Mutating a nanobody against the response regulator UvrY

A tryptophan marks this site on the response regulator UvrY from Chloroflexota. It sits in a loop that continues through serine, leucine, proline and glycine, with acidic side chains nearby. The binder is a 112-residue nanobody (VHH). All structures and binding outcomes here are computed, and none is measured.

Target sequence: MRMRILIADDQPKVRFALRVALERQPGSKVVSEAIDTTELLTQARSIHPDILLLDWSLPGIPAPDLLRELRRVCGEIAVIVLSEKPEIKPAALAVGADAFVSKGDPPEHLLEAINTCWRKQEENIGKKLQTATDPTQATNESKK

Starting nanobody: EVQLVESGGGLVQAGGSLRLSCVASGIFLRDNQTAWYRQPPGNERDWVATIGRDTTFYADSVKGRFTVSRDNAKNTLYLQMNSLEPEDTATYYCWDHDNLIWGQGTLVTVSS

Modelled complex:
Amino acid sequence: MRMRILIADDQPKVRFALRVALERQPGSKVVSEAIDTTELLTQARSIHPDILLLDWSLPGIPAPDLLRELRRVCGEIAVIVLSEKPEIKPAALAVGADAFVSKGDPPEHLLEAINTCWRKQEENIGKKLQTATDPTQATNESKK
Amino acid sequence: EVQLVESGGGLVQAGGSLRLSCVASGIFLRDNQTAWYRQPPGNERDWVATIGRDTTFYADSVKGRFTVSRDNAKNTLYLQMNSLEPEDTATYYCWDHDNLIWGQGTLVTVSS
């Protein structure tokens, strides 16, 4: 099952670089891009991505309010905040980001953060399936 | 040092108008994303409006009534508030997203 990633950043060069890096990863797929928080929220409601790569300075609703609304619409979405300013990390984590990656870091740091968030989501999905799935309902019902 | 100073709050009757100002020093507002927030008495801060370089965004509760703007020469952010309702009563803050700086706030009271 491939990670479904939404990229939210208003800079075309950043979105392109992220897409190239992520599409080389066989376990992930970039399912959409957004250039502001309005597009982001619309697409999150529709697509329900597993992971959001969120630029801290994305135009629109500031991150604290944006993350609150994202959780309301997409409950279990993992949010990785990206910024050119490493000093943003404490603020990003304080408002509820699952991880922070500086845009100045090597690409391996982003890939590691994504994989860490995905493993946590797989654990949560596995727990929910065990507690919600009746053995009589589970056979081949979600053939994916 | 970066500072944001709000002014223009006061008492106004429902249906009235008020213009808030936020003067910035130590940064250029034209290069930053800035926002207005409000904190109703006894409640959390709510986002109101954002102005970026080329775009503006509004909370649904204020769309069509409030307008955010910026005067780059005065390095000042404005919030024009029209058709005010008692629910708009709050302390209004400007916030600079890129520097994580809040202003001190200006109180707006809308009487019925």

Numbering runs sequentially along each chain, without an antibody scheme. At the start, the binder's Gln33 (CDR1) and Thr50 (CDR2) hydrogen-bond to the target loop's backbone, while its Phe57 (CDR2) and framework Tyr37 and Trp47 lie against that loop. In CDR3, His97 and Leu100 meet target Trp56. Each trial mutates the best binder so far, called the reference, and is compared with it.

1. Applied to the reference, Gln33 to Leu with Leu100 to Val is predicted to disfavor binding strongly. Gln33 had hydrogen-bonded to the backbone of target Leu58 and Gly60, and Leu100 had rested on target Trp56, Ile88 and Ala91. Leucine's side chain cannot make those bonds, and valine has less reach. The variant cannot be placed reliably on the target, and either mutation could be responsible.

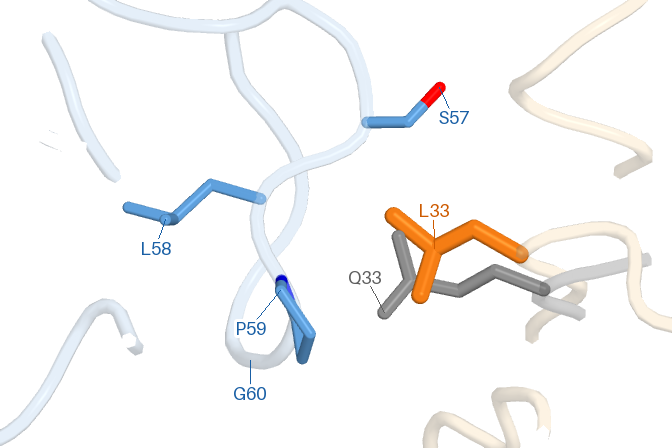
Gln33 to Leu, with the old side chain gray, the new one orange and target Ser57, Leu58, Pro59 and Gly60 blue. In every panel, a dashed line is a polar contact in that particular model; a bond that most other predictions lack is treated as absent in the text.

2. Binding-wise, the variant with Thr55 to Arg and Asp98 to Glu is predicted to be improved. In CDR2, Thr55 only grazed target Pro59, whereas arginine lies against target Asp36 and forms a salt bridge with it. In CDR3, Glu98 keeps the hydrogen bond to target Ser57 and adds one through its backbone to target Lys85. Either gain may contribute, and both mutations enter the reference.

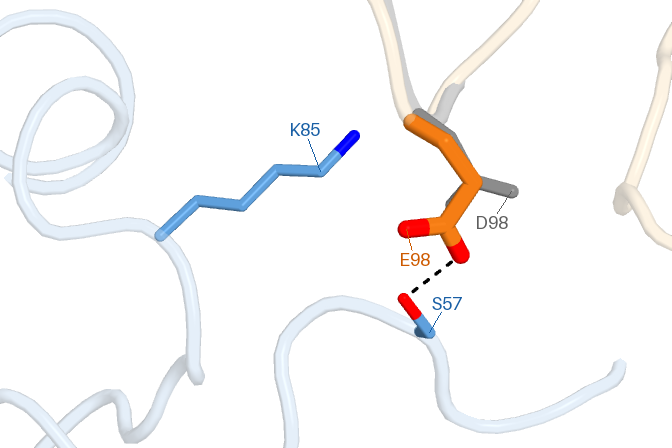
Asp98 to Glu beside target Ser57 and Lys85.

3. What Gln33 to Val with Phe57 to Val does to modelled binding is weaken it greatly. Val33 touches target Ser57 in place of glutamine's two bonds to the loop backbone. Phe57 had covered target Asp36, Pro59 and Gly60, but valine reaches only Pro59. The nanobody also docks differently, and the pair is dropped.

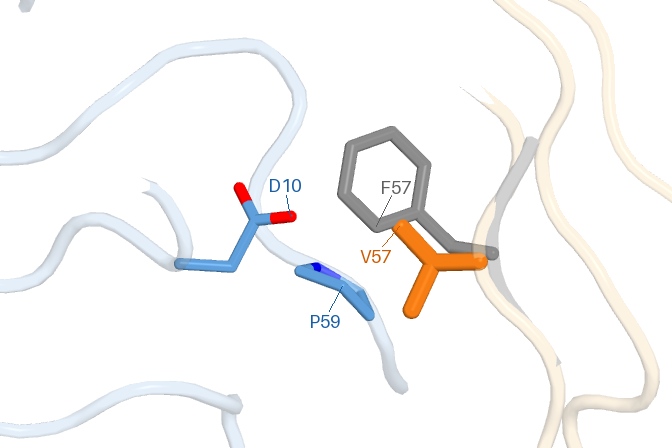
Phe57 to Val near target Asp10 and Pro59, with the old binder laid onto the new pose.

4. For the Gln33 to Leu variant, we'd expect binding on par with the reference's. Leucine gives up the bonds to target Leu58 and Gly60 and leans on target Ser57, while binder His97 gains contact with target Ala63. Those bonds thus seem replaceable, which casts suspicion on Leu100 to Val in trial 1, although the reference has since changed. Gln33 stays.

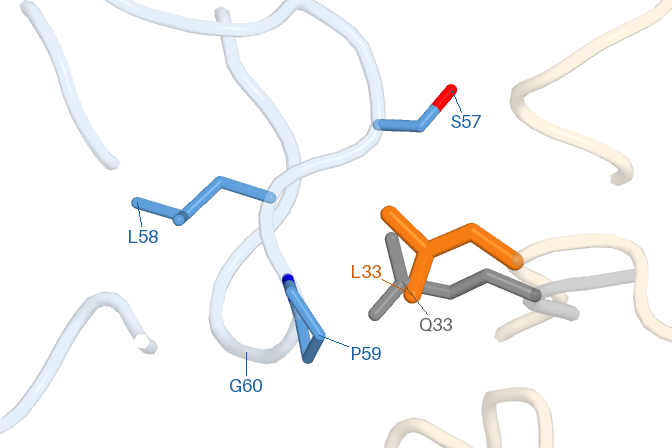
Gln33 to Leu beside the target stretch from Ser57 to Gly60.

5. Applied together, Arg55 to His and Phe57 to Gly are predicted to disfavor binding heavily. No dependable complex emerges. Histidine is shorter than arginine and mostly uncharged, so it is unlikely to keep the salt bridge to target Asp36, and glycine leaves no ring to cover target Pro59 and Gly60. The two effects cannot be separated here, and neither mutation is kept.

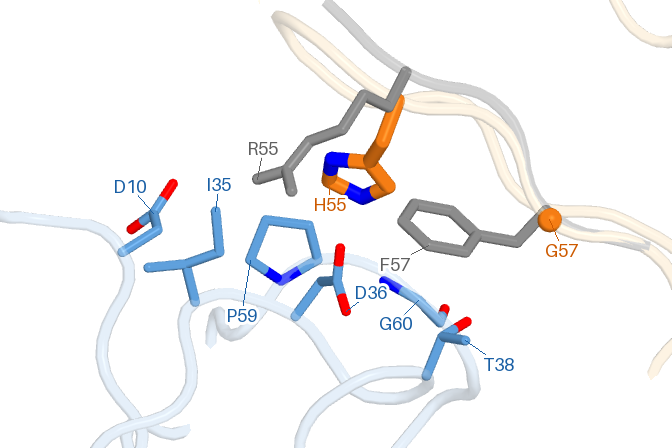
Arg55 to His and Phe57 to Gly near target Asp36, Pro59 and Gly60, with the variant laid onto the earlier design's pose.

6. In predicted binding, the Arg55 to Gly variant is severely impaired. The salt bridge and packing with target Asp36 disappear, and glycine makes no lasting contact. Binder Asp54 also comes close to target Asp10. Repulsion between these acids, or a more flexible CDR2, may add to the cost of the missing side chain. Arg55 stays.

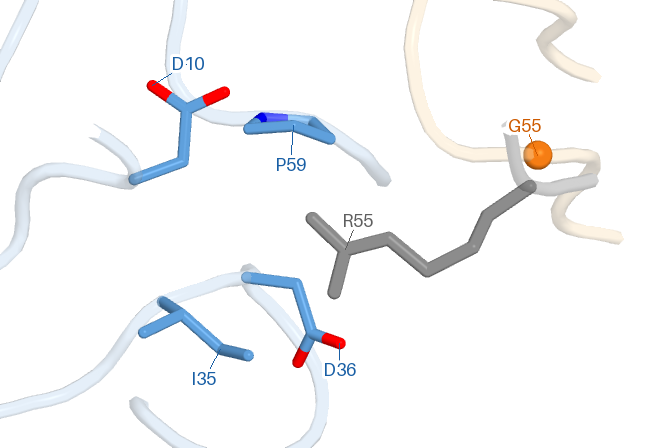
Arg55 to Gly with target Asp10, Ile35, Asp36 and Pro59.

7. What Phe57 to Leu does to predicted binding is weaken it sharply. The variant has no trustworthy placement, so its contacts are unknown. Leucine is still hydrophobic, which suggests that the surface formed by target Asp36, Pro59 and Gly60 needs the broad, flat face of a ring. The reference is unchanged.

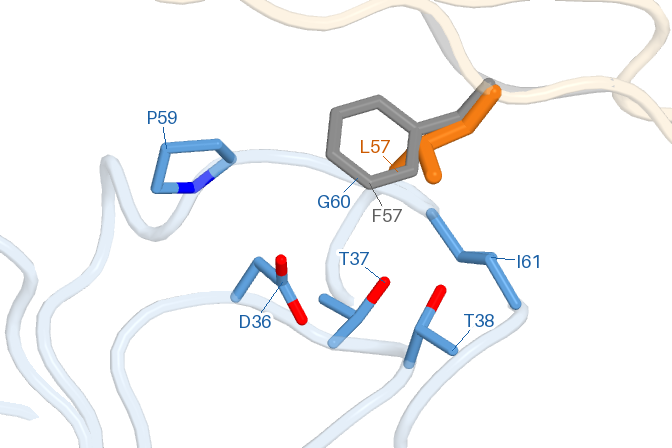
Phe57 to Leu near target Asp36, Pro59 and Gly60, with the variant superposed on the earlier design's pose.

8. For the variant with Thr50 to Leu and Phe57 to Val, we'd expect far weaker binding than the reference's. Thr50 had both touched target Gly60 and hydrogen-bonded to its backbone. Leucine is bulkier and lacks the hydroxyl, though losing the Phe57 ring might be enough to explain the result. The binding geometry is uncertain, and both mutations are discarded.

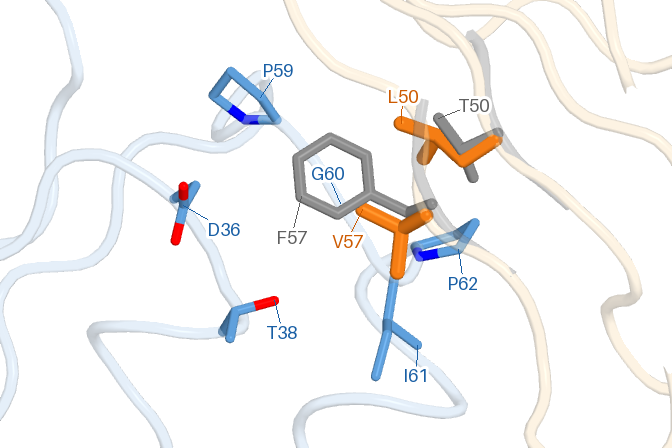
Thr50 to Leu and Phe57 to Val near target Asp36 and Pro59 to Pro62, with the variant placed on the earlier design's pose.

9. Applied to the reference, Asn99 to Asp is predicted to be binding-neutral. This CDR3 residue only brushes target Lys85, before and after. The new negative charge forms no salt bridge with the lysine, probably because it is too peripheral. Asn99 is retained.

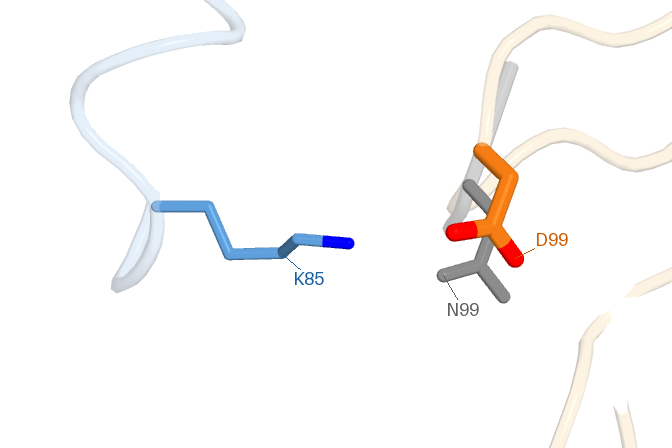
Asn99 to Asp beside target Lys85.

10. Binding-wise, the variant with Thr34 to Val and Gly52 to Lys is modelled as improved. Position 34 in CDR1 has no persistent target contact in either form, and neither had Gly52 in CDR2. Lys52 forms a salt bridge with target Asp10, hydrogen-bonds to the backbone of target Ser57 and lies along target Pro59. Binder Arg53 also pairs with that aspartate, while binder Gln33 loses its bond to target Gly60. The contacts point to the lysine, but it is not tested alone. Both mutations are carried forward.

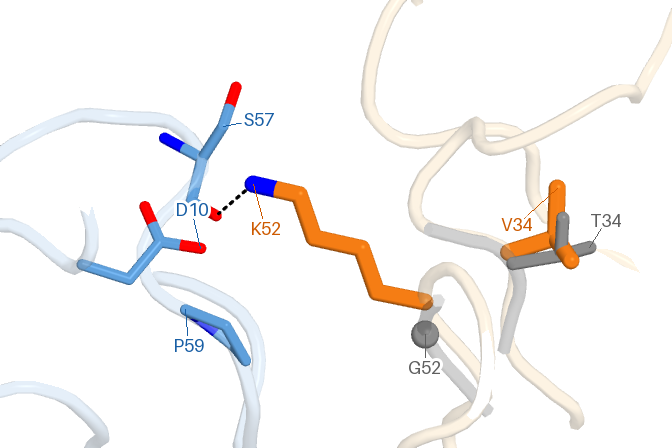
Gly52 to Lys and Thr34 to Val with target Asp10, Ser57 and Pro59.

11. What Phe57 to Leu does to the updated reference is greatly weaken its predicted binding. Leucine touches target Asp36, Pro59 and Gly60, just as phenylalanine did. Elsewhere, binder Gln33, Trp47 and Arg55 gain contacts with target Ser57, Gly60 and Ile35 respectively, and binder His97 loses target Pro62. These contacts alone do not explain so large a drop, but a ring may fit the same surface more closely. Phe57 stays.

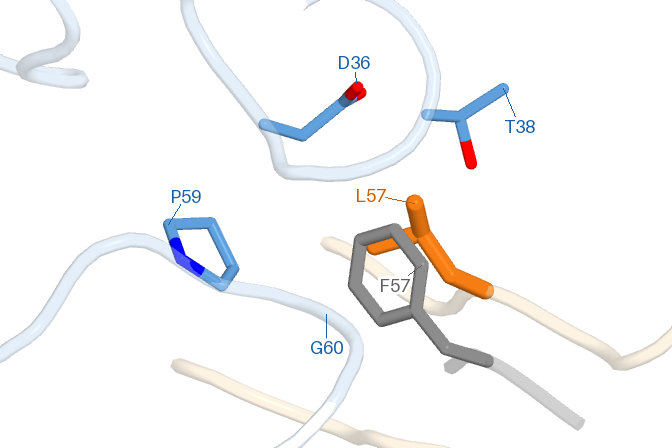
Phe57 to Leu with target Asp36, Thr38, Pro59 and Gly60.

12. For the His97 to Asn variant, we'd expect stronger binding than the reference's. Asparagine keeps the packing on target Trp56 and the hydrogen bonds to it that involve either backbone. It gives up histidine's additional bond to that residue and its contact with target Pro62, while binder Gln33 regains its bond to target Gly60. The gain is not obvious from the contacts, though a smaller side chain may let the loops settle better. Asn97 joins the reference.

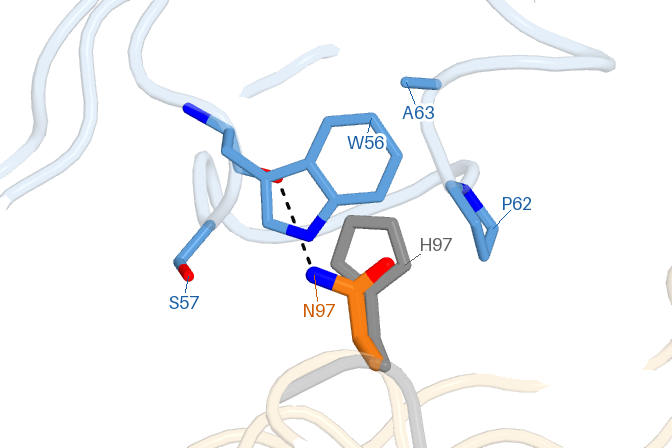
His97 to Asn with target Trp56, Ser57, Pro62 and Ala63.

13. Applied to the reference, Thr50 to Asn with Leu100 to Asn strongly disfavors computed binding. Asn50 still bonds to the backbone of target Gly60 but no longer packs there. Asn100 keeps only target Ala91, leaving Trp56 and Ile88. Binder Glu98 loses its bond to target Lys85, and new contacts from binder Trp95 and Asn97 apparently do not compensate. Lost nonpolar packing at either position is a plausible cause, and neither mutation is kept.

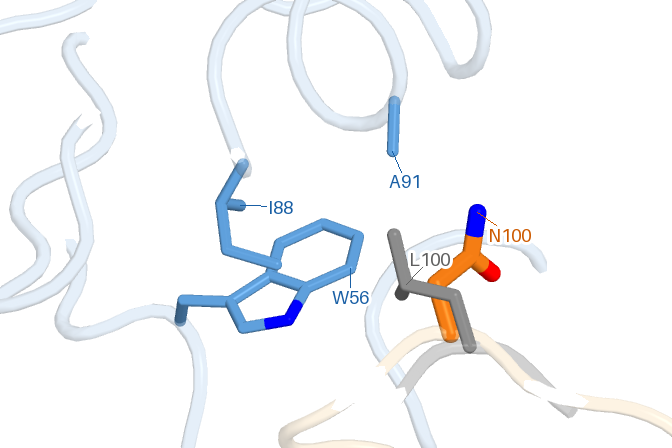
Leu100 to Asn with target Trp56, Ile88 and Ala91.

14. In modelled binding, the variant with Asn99 to Leu and Leu100 to Gly is impaired. Neither new residue holds a contact with the target. Asn99 had little to lose, so uncovering the hydrophobic patch of target Trp56, Ile88 and Ala91 is the likelier cause. A leucine one position earlier does not take over that role, and the reference stands.

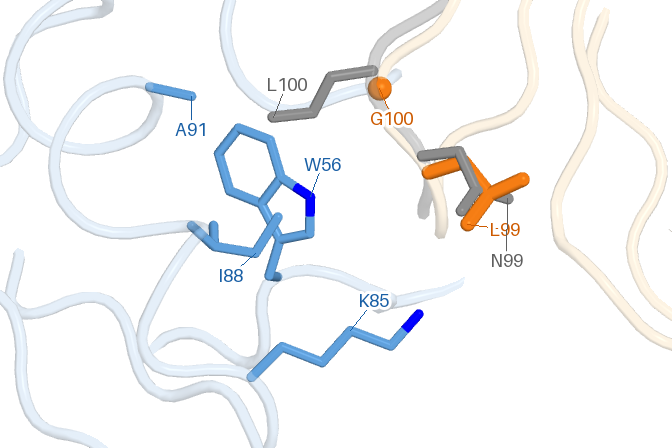
Asn99 to Leu and Leu100 to Gly with target Trp56, Lys85, Ile88 and Ala91.

15. What Arg55 to Gln does to predicted binding is leave it about as is. The salt bridge to target Asp36 gives way to packing against target Pro59. Set beside trial 6, this suggests that having a side chain that reaches the target matters more than its charge, although binder Lys52, added since, may also cushion the loss. Arg55 is retained.

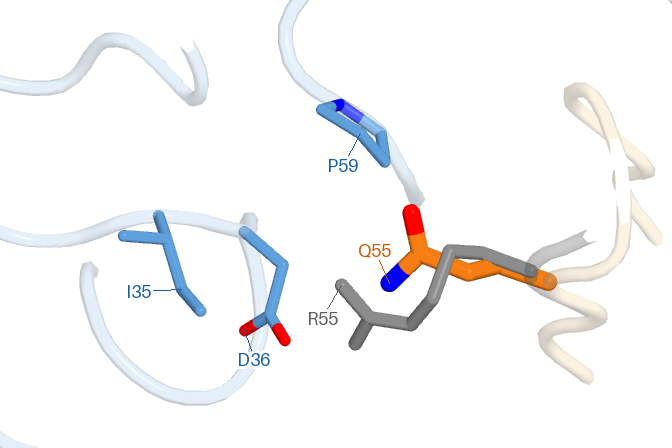
Arg55 to Gln with target Ile35, Asp36 and Pro59.

16. For the Phe57 to Tyr variant, we'd expect binding much like the reference's. The ring still covers target Asp36, Pro59 and Gly60, supporting the idea that aromatic shape matters here. Tyrosine adds a hydrogen bond to target Asp36 while binder Arg55 loses its salt bridge there, so the two changes may cancel. Phe57 is kept.

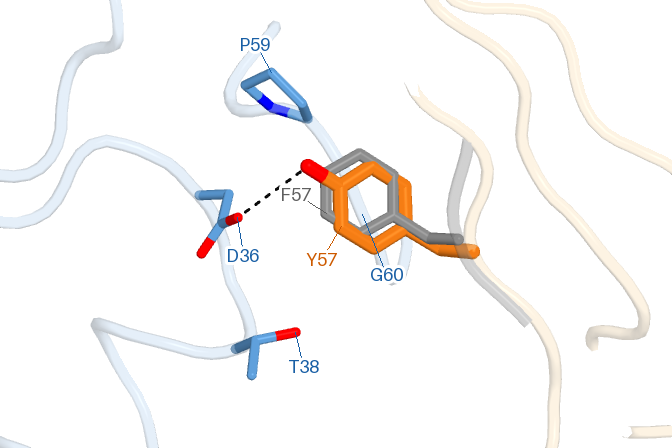
Phe57 to Tyr with target Asp36, Thr38, Pro59 and Gly60.

The best design is the one from trial 12, which carries Thr34 to Val, Gly52 to Lys, Thr55 to Arg, His97 to Asn and Asp98 to Glu. It is predicted to bind far better than the starting nanobody, and its interface is modelled with confidence.

Final nanobody: EVQLVESGGGLVQAGGSLRLSCVASGIFLRDNQVAWYRQPPGNERDWVATIKRDRTFYADSVKGRFTVSRDNAKNTLYLQMNSLEPEDTATYYCWDNENLIWGQGTLVTVSS

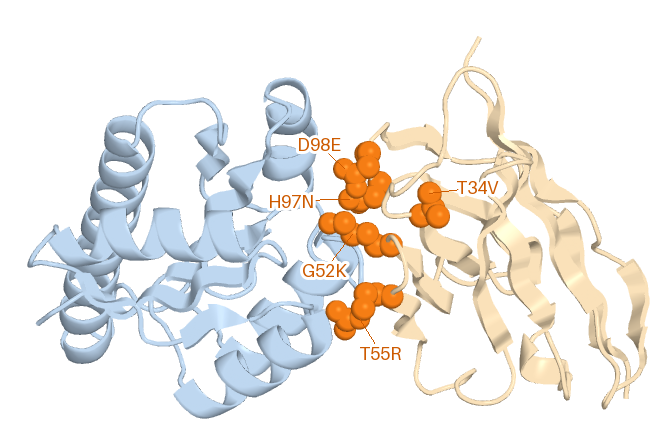
The whole final complex, with the target pale blue, the binder pale orange and the side chains that differ from the start as orange spheres.

The predictions favor a binder that grips the target loop from Trp56 to Pro62 and engages the acids beside it. The clearest preference is for an aromatic ring at binder position 57, either Phe or Tyr, over target Pro59 and Gly60. Leucine at binder position 100 appears to suit the patch of target Trp56, Ile88 and Ala91, and threonine at 50 suits target Gly60, though both are changed only alongside other mutations. Framework Tyr37 and Trp47, never varied, pack around target Pro62.

Among the binder's polar positions, the predictions favor Asn over His at 97. They also favor Lys52 facing target Asp10 and Glu98 near target Ser57 and Lys85, each introduced as half of a pair. Binder position 55 does well with a long polar side chain, Arg or Gln, while 33 tolerates Leu and 99 tolerates Asp. The changes to avoid are an aliphatic residue at 57, glycine at 55 and, less certainly, a smaller or polar residue at 100.